# Editing a minibinder against a Thalassomonas glutathione S-transferase C-terminal domain-containing protein

Target sequence: MYKLYYAPDACSLAIHISLEELNADFKPLRVNIGEEVSPELLEVNPLATVPVLIDDDLILTEGVAILNYLADHFPTSSLRPETGKARGEFYQWMNILSAGLHRSYCRAFAPGAYVKSEPAADEVYEVADEEIQEMFIFIDKHLASRSYLLGEQVSFIDFYLFAMLGWTDALSCPLSSYENLSAFYERIRVRPAVQRAYATENE

Starting binder, the initial reference: MTEKEKRKILNEIQDHATREAIKLARKRNGGKHNEETAKEVRKLMKIFFSIVYKTKDPEEAYKKIKELLY

Computed backbone of the complex, before any changes:
């Protein structure tokens, strides 16, 4: 049985959905950001970040590390392609999402980690917003001929993108401005596993 | 708590508040990702940025932001 420390609608949602898609035996543990951090969470992650996956004595952080760990432990799952060219593309997308798109969101949502004045924070947000829009144009074009990032087979990276698409209302262009991204978002949103994850996180 | 630790917590509060603002604004706009939702979220974000930069105490900042969200 896994334990997942998550915060509602944070990037931990990608892991939460993935555990539901795998039909994994896990216990979701909510972290309420801005409130007193539980001693239990601090013992397993002194930085109090989410997601944290616990598997027996293993304490694993970092979303893409967690997703690949789960892929290794569910070898019959199709959520990570087999070794070869498709696996290379899967890793490429993991890095585009984790090192590119997600980092731009970090700058947009918490510019105070980068600059100390309010006017500078506004500038950081504006640049991050432009970077995200450029990434969305790229991904939207990519999805014009594909149901999912890797083609017609859904994978873990689709759940990671989905979690970040839920944040688009913080940007200058809404999700509805991107036809193929909007269709993709709806395709993922209606999945039973996504609905189960949301039901837990909204409680 | 050191000033570095306070700043880290303030950044986490700011990040979390943005996600809650998205959820609140979508609920008020029929669950849609549209221009009205985005405008409301951006207005709330600007207020949250100001609170975080002016208050500097994590508990106080969180209380002010919570009152705007809930």
């Amino acid at each position: 049985m896994y334990k997942l420390y998550y915060a509602p609608d944070a990037c931990s949602l990608a892991i939460h959905i993935s555990l539901e898609e795998l039909n994994a035996d896990f216990k979701p543990l909510r972290v309420n950001i801005g409130e007193e951090v539980s001693p239990e969470l601090l013992e397993v992650n002194p930085l109090a970040t989410v997601p944290v996956l616990i598997d027996d004595d293993l304490i694993l952080t970092e979303g893409v590390a967690i997703l690949n760990y789960l892929a290794d432990h569910f070898p019959t799952s199709s959520l990570r392609p087999e070794t070869g060219k498709a696996r290379g593309e899967f890793y490429q997308w993991m890095n585009i999402l984790s090192a590119g798109l997600h980092r731009s969101y970090c700058r947009a949502f918490a510019p105070g980690a980068y600059v100390k004045s309010e006017p500078a924070a506004d500038e950081v947000y504006e640049v991050a917003d432009e970077e995200i829009q450029e990434m969305f144009i790229f991904i939207d074009k990519h999805l014009a001929s594909r149901s999912y990032l890797l083609g017609e087979q859904v994978s873990f990276i689709d759940f990671y993108l989905f979690a970040m698409l839920g944040w688009t209302d913080a940007l200058s262009c809404p999700l509805s401005s991107y036809e193929n991204l909007s269709a993709f978002y709806e395709r993922i949103r209606v999945r039973p596993a996504v609905q189960r994850a949301y039901a837990t996180e909204n409680e | 708590m050191t000033e570095k630790e306070k700043r880290k917590i303030l950044n986490e509060i700011q990040d979390h508040a943005t996600r809650e603002a998205i959820k609140l604004a979508r609920k008020r706009n029929g669950g849609k990702h549209n221009e009205e939702t985005a405008k409301e979220v951006r207005k709330l974000m600007k207020i949250f940025f100001s609170i975080v930069y002016k208050t500097k105490d994590p508990e106080e900042a969180y209380k002010k932001i919570k009152e705007l969200l809930y």

All structures and binding effects are computed, not measured, and may be mistaken.

## Arginine for Lys32, leucine for Arg42

In this binder, arginine in place of Lys32 with leucine in place of Arg42 is predicted to reduce binding. Loop position 32 only grazes target Asp169 either way. On helix 2, leucine rests against target Leu171 and Ser172 but cannot replace arginine's hydrogen bond to the Leu171 backbone, a possible cost. The reference stands.

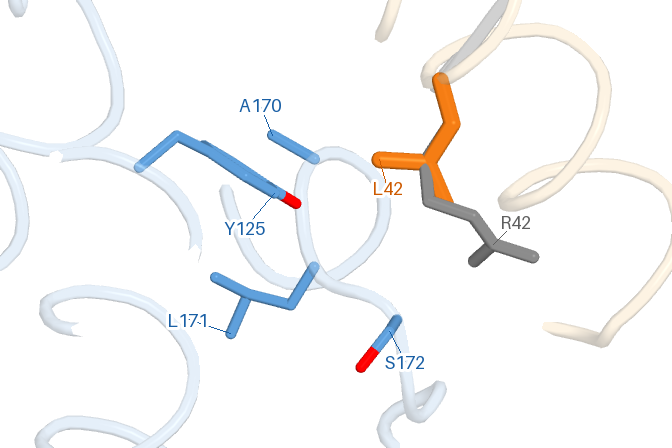
Leucine (orange) in place of Arg42 (gray), with target Tyr125, Ala170, Leu171 and Ser172 (blue). Only one of the repeated predictions is pictured each time, with dashes for its possible hydrogen bonds; only those that persist from model to model count as bonds in the text.

## Phenylalanine for Arg19, asparagine for Ala38

Phenylalanine in place of Arg19 with asparagine in place of Ala38 is expected to improve binding. On helix 1, Phe19 retains contact with target Ala10, Phe109 and Trp167, a hydrophobic patch suited to a ring. On helix 2, where alanine simply touched target Asp169, asparagine's amide adds hydrogen bonds to the backbone of Thr168, Leu171 and Cys173. Either edit could be responsible, and both enter the reference.

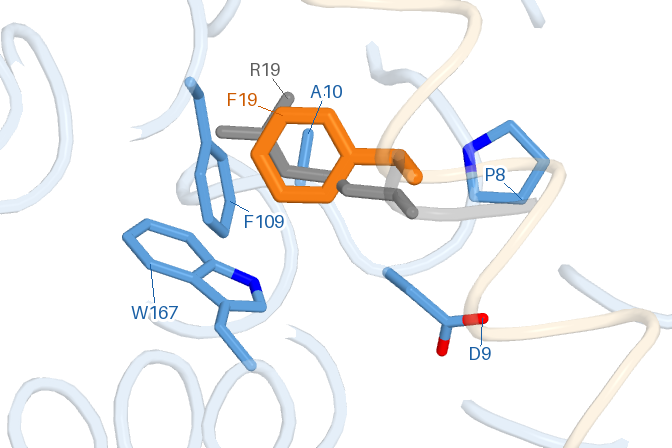
Phenylalanine in place of Arg19, with target Ala10, Phe109 and Trp167.

## Asparagine for His16, glutamate for Lys23

The next design has asparagine in place of His16 and glutamate in place of Lys23, both on helix 1. Predicted affinity worsens. Position 16 still touches target Ile33, and Glu23 turns a like-charge encounter with target Arg30 into a salt bridge. That apparent gain leaves the result unexplained, although binder Arg7 loses its hydrogen bond to target Gly112. Neither edit is kept.

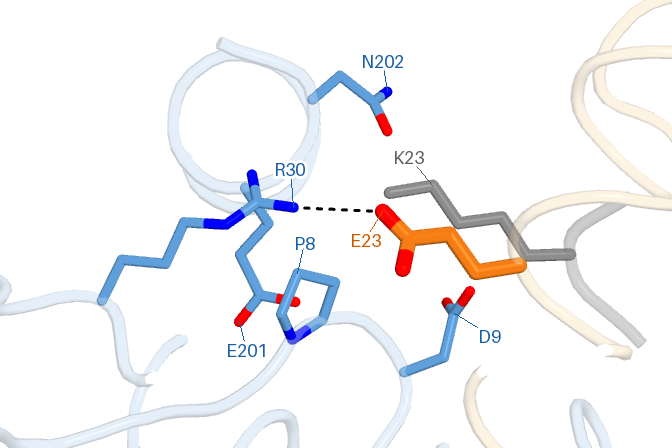
Glutamate in place of Lys23, with target Pro8, Asp9 and Arg30.

## Alanine for Asp15, arginine for His33

Here, alanine in place of Asp15 with arginine in place of His33 boosts predicted binding. Position 15, on helix 1, has little target contact either way. In the loop, histidine hydrogen-bonded to target Asp169 and Tyr185. The longer, charged arginine keeps the Tyr185 bond, forms a salt bridge with Asp169, and bonds to Thr168 and the Leu165 backbone. This network plausibly explains the gain, though binder Arg42 and Ser50 also find partners in target Asp122 and Glu118. This design becomes the reference.

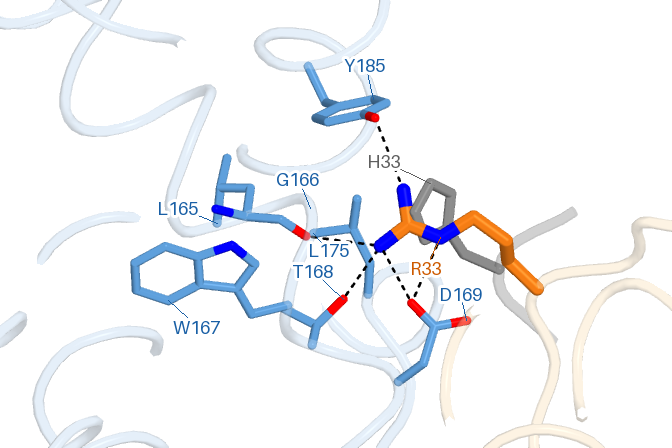
Arginine in place of His33, with target Leu165, Thr168, Asp169 and Tyr185.

## Arginine for Val41, asparagine for Tyr53

Arginine in place of Val41 with asparagine in place of Tyr53, both on helix 2, is expected to weaken binding sharply. Tyrosine lay along target Lys116, Ser117, Glu118 and Ala121 and hydrogen-bonded to the Gly112 and Val115 backbone, whereas the shorter asparagine hardly reaches Lys116. Arg41 gives up valine's fit against target Asp169 and Ala170 for Tyr125 contact and a Glu126 salt bridge. The binder shifts on the target, suggesting a lost anchor. Both edits are dropped.

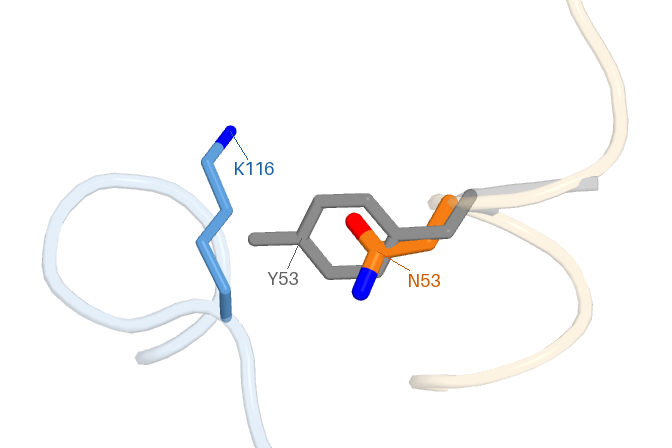
Asparagine in place of Tyr53, with target Lys116 and the old binder overlaid on the new pose.

## Tryptophan for Gln14, phenylalanine for Asn38

This design carries tryptophan in place of Gln14 and phenylalanine in place of Asn38. Predicted affinity falls steeply. On helix 1, Trp14 still meets target Ala110 and Pro111 but loses glutamine's bond to the Gly112 backbone. Phe38 lies against target Ala170, Leu171 and Ser172, and its ring cannot make asparagine's backbone bonds, probably a substantial cost. The reference stays.

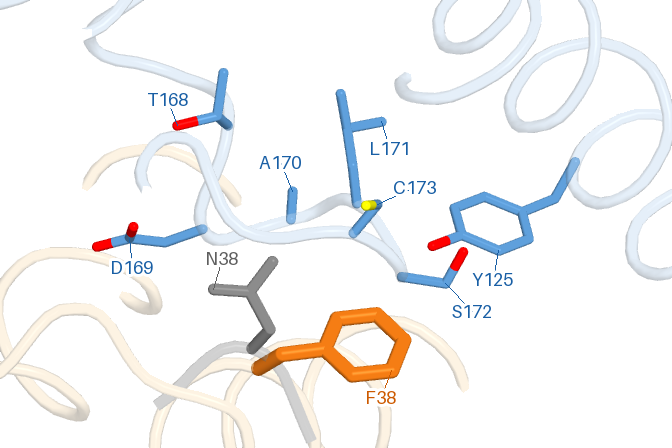
Phenylalanine in place of Asn38, with the target stretch from Thr168 to Cys173.

## Serine for Asn11, glutamate for Asn34

In the model, serine in place of Asn11 with glutamate in place of Asn34 leaves binding about the same. On helix 1, the smaller serine touches target Ala113 but no longer bonds to its backbone. Glu34, in the loop, gains a hydrogen bond to target Ser176. The effects may be small or may cancel, and neither edit is adopted.

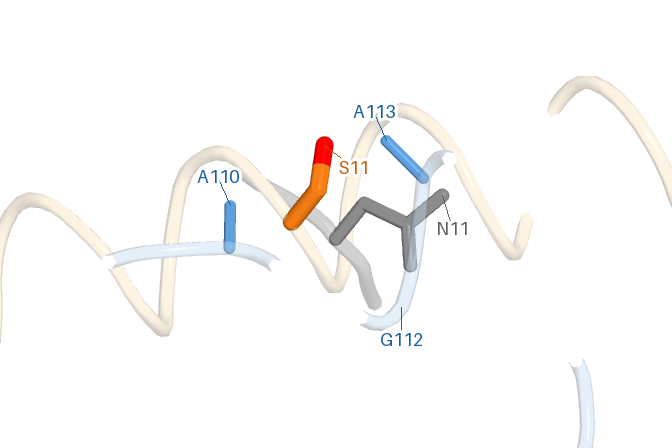
Serine in place of Asn11, with target Ala110, Gly112 and Ala113.

## Asparagine for Thr37, phenylalanine for Arg42

Asparagine in place of Thr37 with phenylalanine in place of Arg42 is expected to weaken binding. Asn37, on helix 2, hydrogen-bonds to target Asp169, which threonine only touched. Phe42 keeps contact with target Tyr125 but loses the Asp122 salt bridge, which binder Lys46 takes over. These exchanges give no clear cause for the decline. The reference is retained.

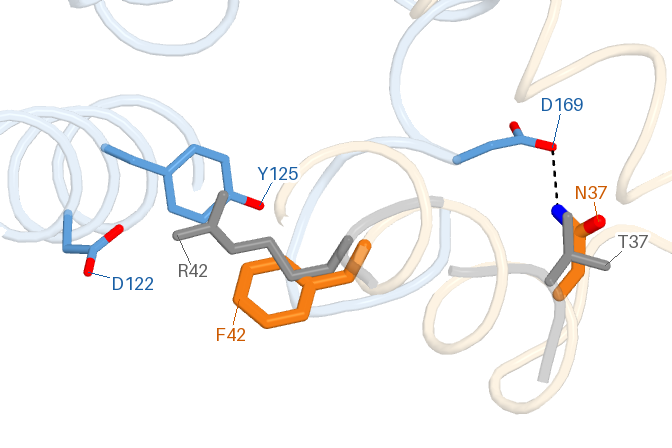
Phenylalanine in place of Arg42 and asparagine in place of Thr37, with target Asp122, Tyr125 and Asp169.

## Lysine for Asn38, arginine for Lys54

Next come lysine in place of Asn38 and arginine in place of Lys54. Predicted affinity is far lower. Lys38 bonds to the backbone of target Ser172 but abandons Thr168, Leu171 and Cys173, probably fitting this turn less well than the compact amide. On helix 2, Arg54 gains a salt bridge with target Glu118, which does not rescue the design. Both edits are discarded.

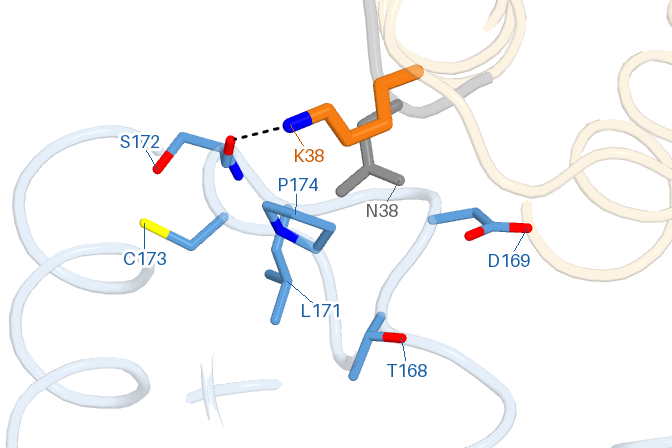
Lysine in place of Asn38, with target Thr168, Leu171, Ser172 and Cys173.

## Methionine for Glu12, methionine for Arg33

In this binder, methionine in place of both Glu12 and Arg33 reduces predicted binding. Position 12, on helix 1, previously had no stable partner and now touches target Ala48. Met33 rests on target Leu175 and Tyr185 but lacks arginine's charge and hydrogen-bond donors, and neighbouring binder Asn38 loses its bonds to target Thr168 and Cys173. The disrupted polar network is the likely cause. The reference holds.

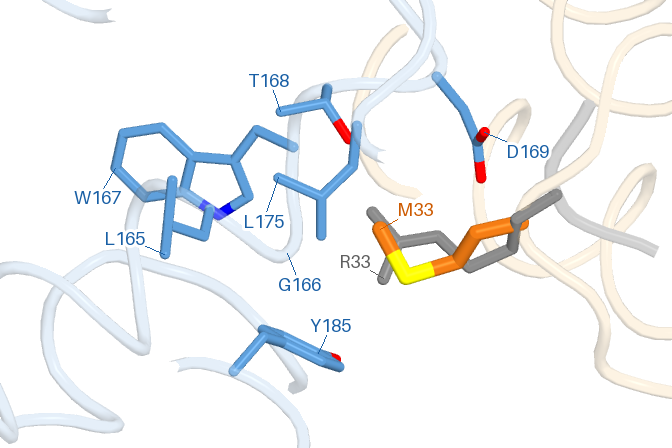
Methionine in place of Arg33, with target Asp169, Leu175 and Tyr185.

## Tyrosine for Glu12, aspartate for Arg33

Tyrosine in place of Glu12 with aspartate in place of Arg33 is expected to weaken binding. Tyr12 reaches target Ile33, Ala48 and Thr49. Asp33 makes backbone-mediated hydrogen bonds with target Asp169 and Leu175, but its negative charge rules out the Asp169 salt bridge. Again, new contacts at position 12 seem not to repay the loss of arginine. Neither edit is carried forward.

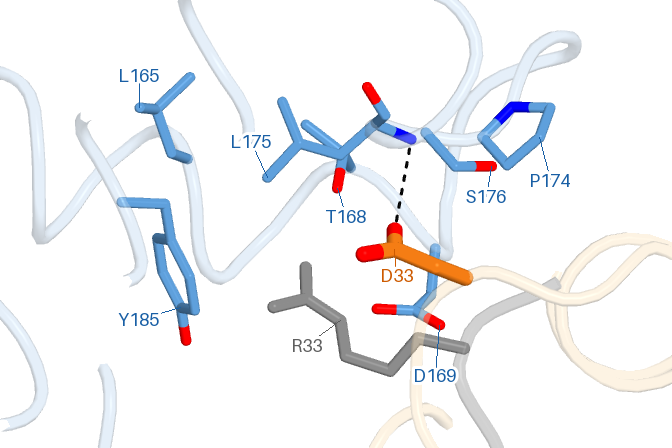
Aspartate in place of Arg33, with target Asp169, Leu175 and Ser176.

## Tyrosine for Phe19, histidine for Phe49

This design has tyrosine in place of Phe19 and histidine in place of Phe49. Predicted affinity is roughly maintained. Tyr19 stays against target Phe109 and Trp167 and also touches Asp9 and Ala10, while His49, on helix 2, still meets target Pro111. Exchanging one ring for another appears to preserve the packing. The reference is unchanged.

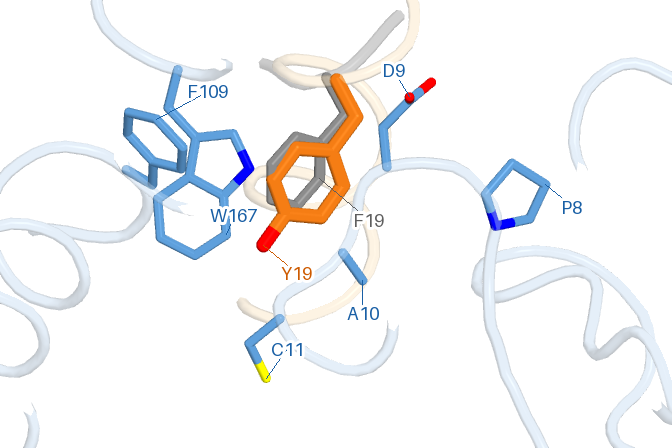
Tyrosine in place of Phe19, with target Asp9, Ala10, Phe109 and Trp167.

## Leucine for Phe19, tyrosine for Arg42

Here, leucine in place of Phe19 with tyrosine in place of Arg42 makes little difference to predicted binding. Leu19 loses target Phe109 but touches Ala10 and Trp167, so a ring seems optional. Tyr42, like phenylalanine earlier, rests on target Tyr125 while binder Lys46 pairs with Asp122. Losing arginine's salt bridge is therefore not necessarily costly. The edits are not kept.

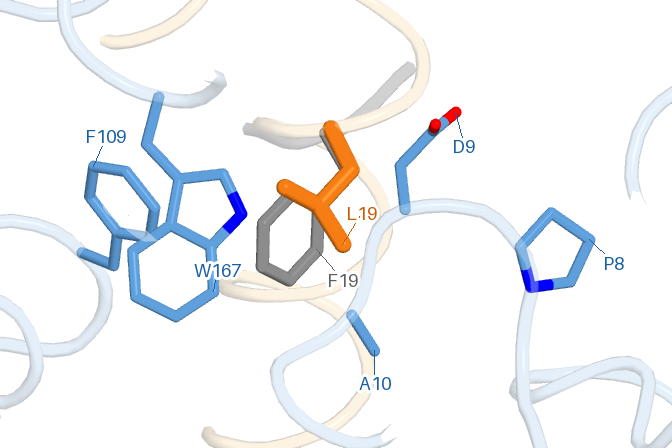
Leucine in place of Phe19, with target Ala10, Phe109 and Trp167.

## Asparagine for Arg7, histidine for Asn38

Asparagine in place of Arg7 with histidine in place of Asn38 is expected to leave binding much as it is. Position 7, on helix 1, is peripheral in both designs. His38 keeps the bond to the target Leu171 backbone and exchanges Thr168 and Cys173 for Asp169. Unlike phenylalanine or lysine, this compact polar ring appears to serve the turn adequately. The reference remains.

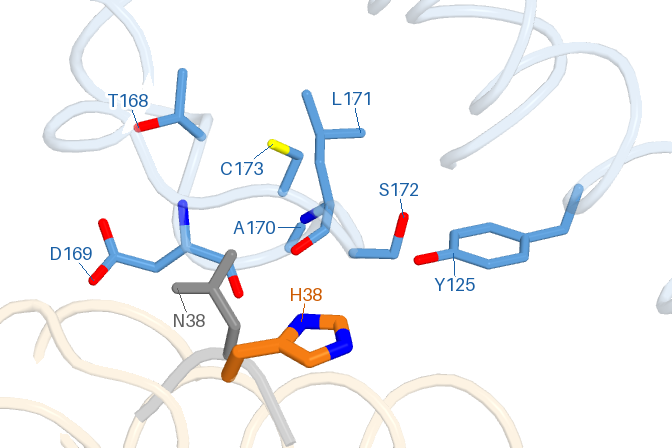
Histidine in place of Asn38, with target Asp169, Leu171 and Ser172.

## Serine for Gln14, phenylalanine for Met45

This design combines serine in place of Gln14 with phenylalanine in place of Met45. Predicted affinity declines. Serine falls short of target Ala110, Pro111 and Gly112. On helix 2, Phe45 keeps target Tyr125 but trades Ala170 for Phe109, and binder Arg33 and Arg42 lose their bonds to target Thr168 and Asp122. Lost packing or the stiffer ring could be responsible. Both edits are dropped.

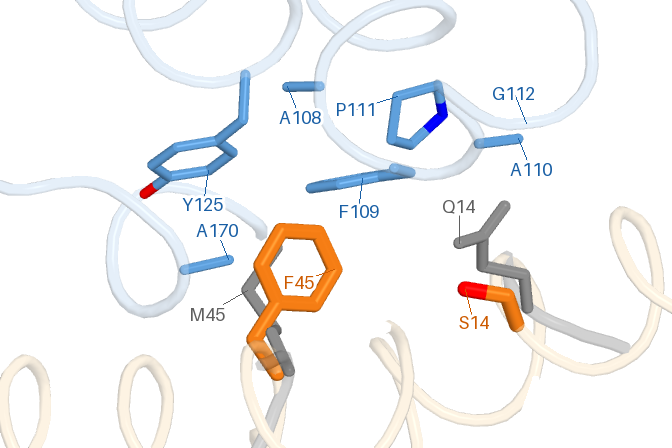
Phenylalanine in place of Met45 and serine in place of Gln14, with target Phe109, Pro111, Tyr125 and Ala170.

## The overall best design

The best design carries Ala15, Phe19, Arg33 and Asn38. It is predicted to bind far better than the start, with a confidently modelled interface.

Final sequence: MTEKEKRKILNEIQAHATFEAIKLARKRNGGKRNEETNKEVRKLMKIFFSIVYKTKDPEEAYKKIKELLY

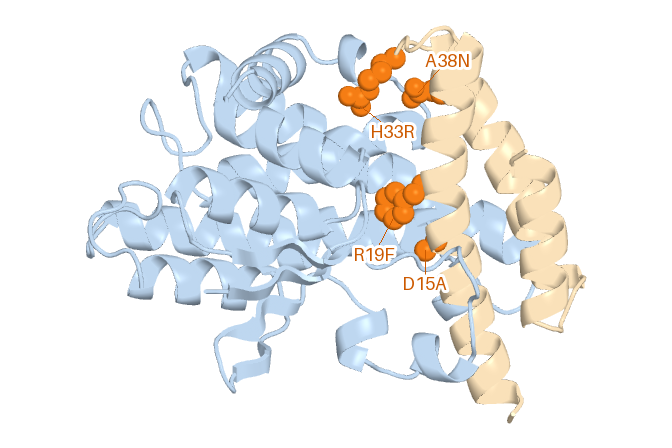
The final complex, with the target pale blue, the binder pale orange and the changed side chains as orange spheres.

## What this target wants

Because edits come in pairs, individual preferences are inferences. The predictions favor a polar network along target Leu165 to Cys173: arginine at binder position 33 to pair with Asp169, and a compact hydrogen-bonding residue, asparagine or histidine, at 38. They also favor phenylalanine, tyrosine or leucine at binder position 19, against target Trp167.

The remaining interface is best preserved, with binder Val41 and Met45 against target Ala170, a ring at 49 against Pro111, and Gln14 and Tyr53 beside Gly112. Binder position 42 appears to accept arginine or tyrosine.

The predictions disfavor methionine or aspartate at binder position 33, phenylalanine or lysine at 38, and shortening Tyr53 while enlarging Val41. Salt bridges added at 23, 41 or 54 all occur in designs predicted to be weaker, so a new charge pair alone is a poor guide.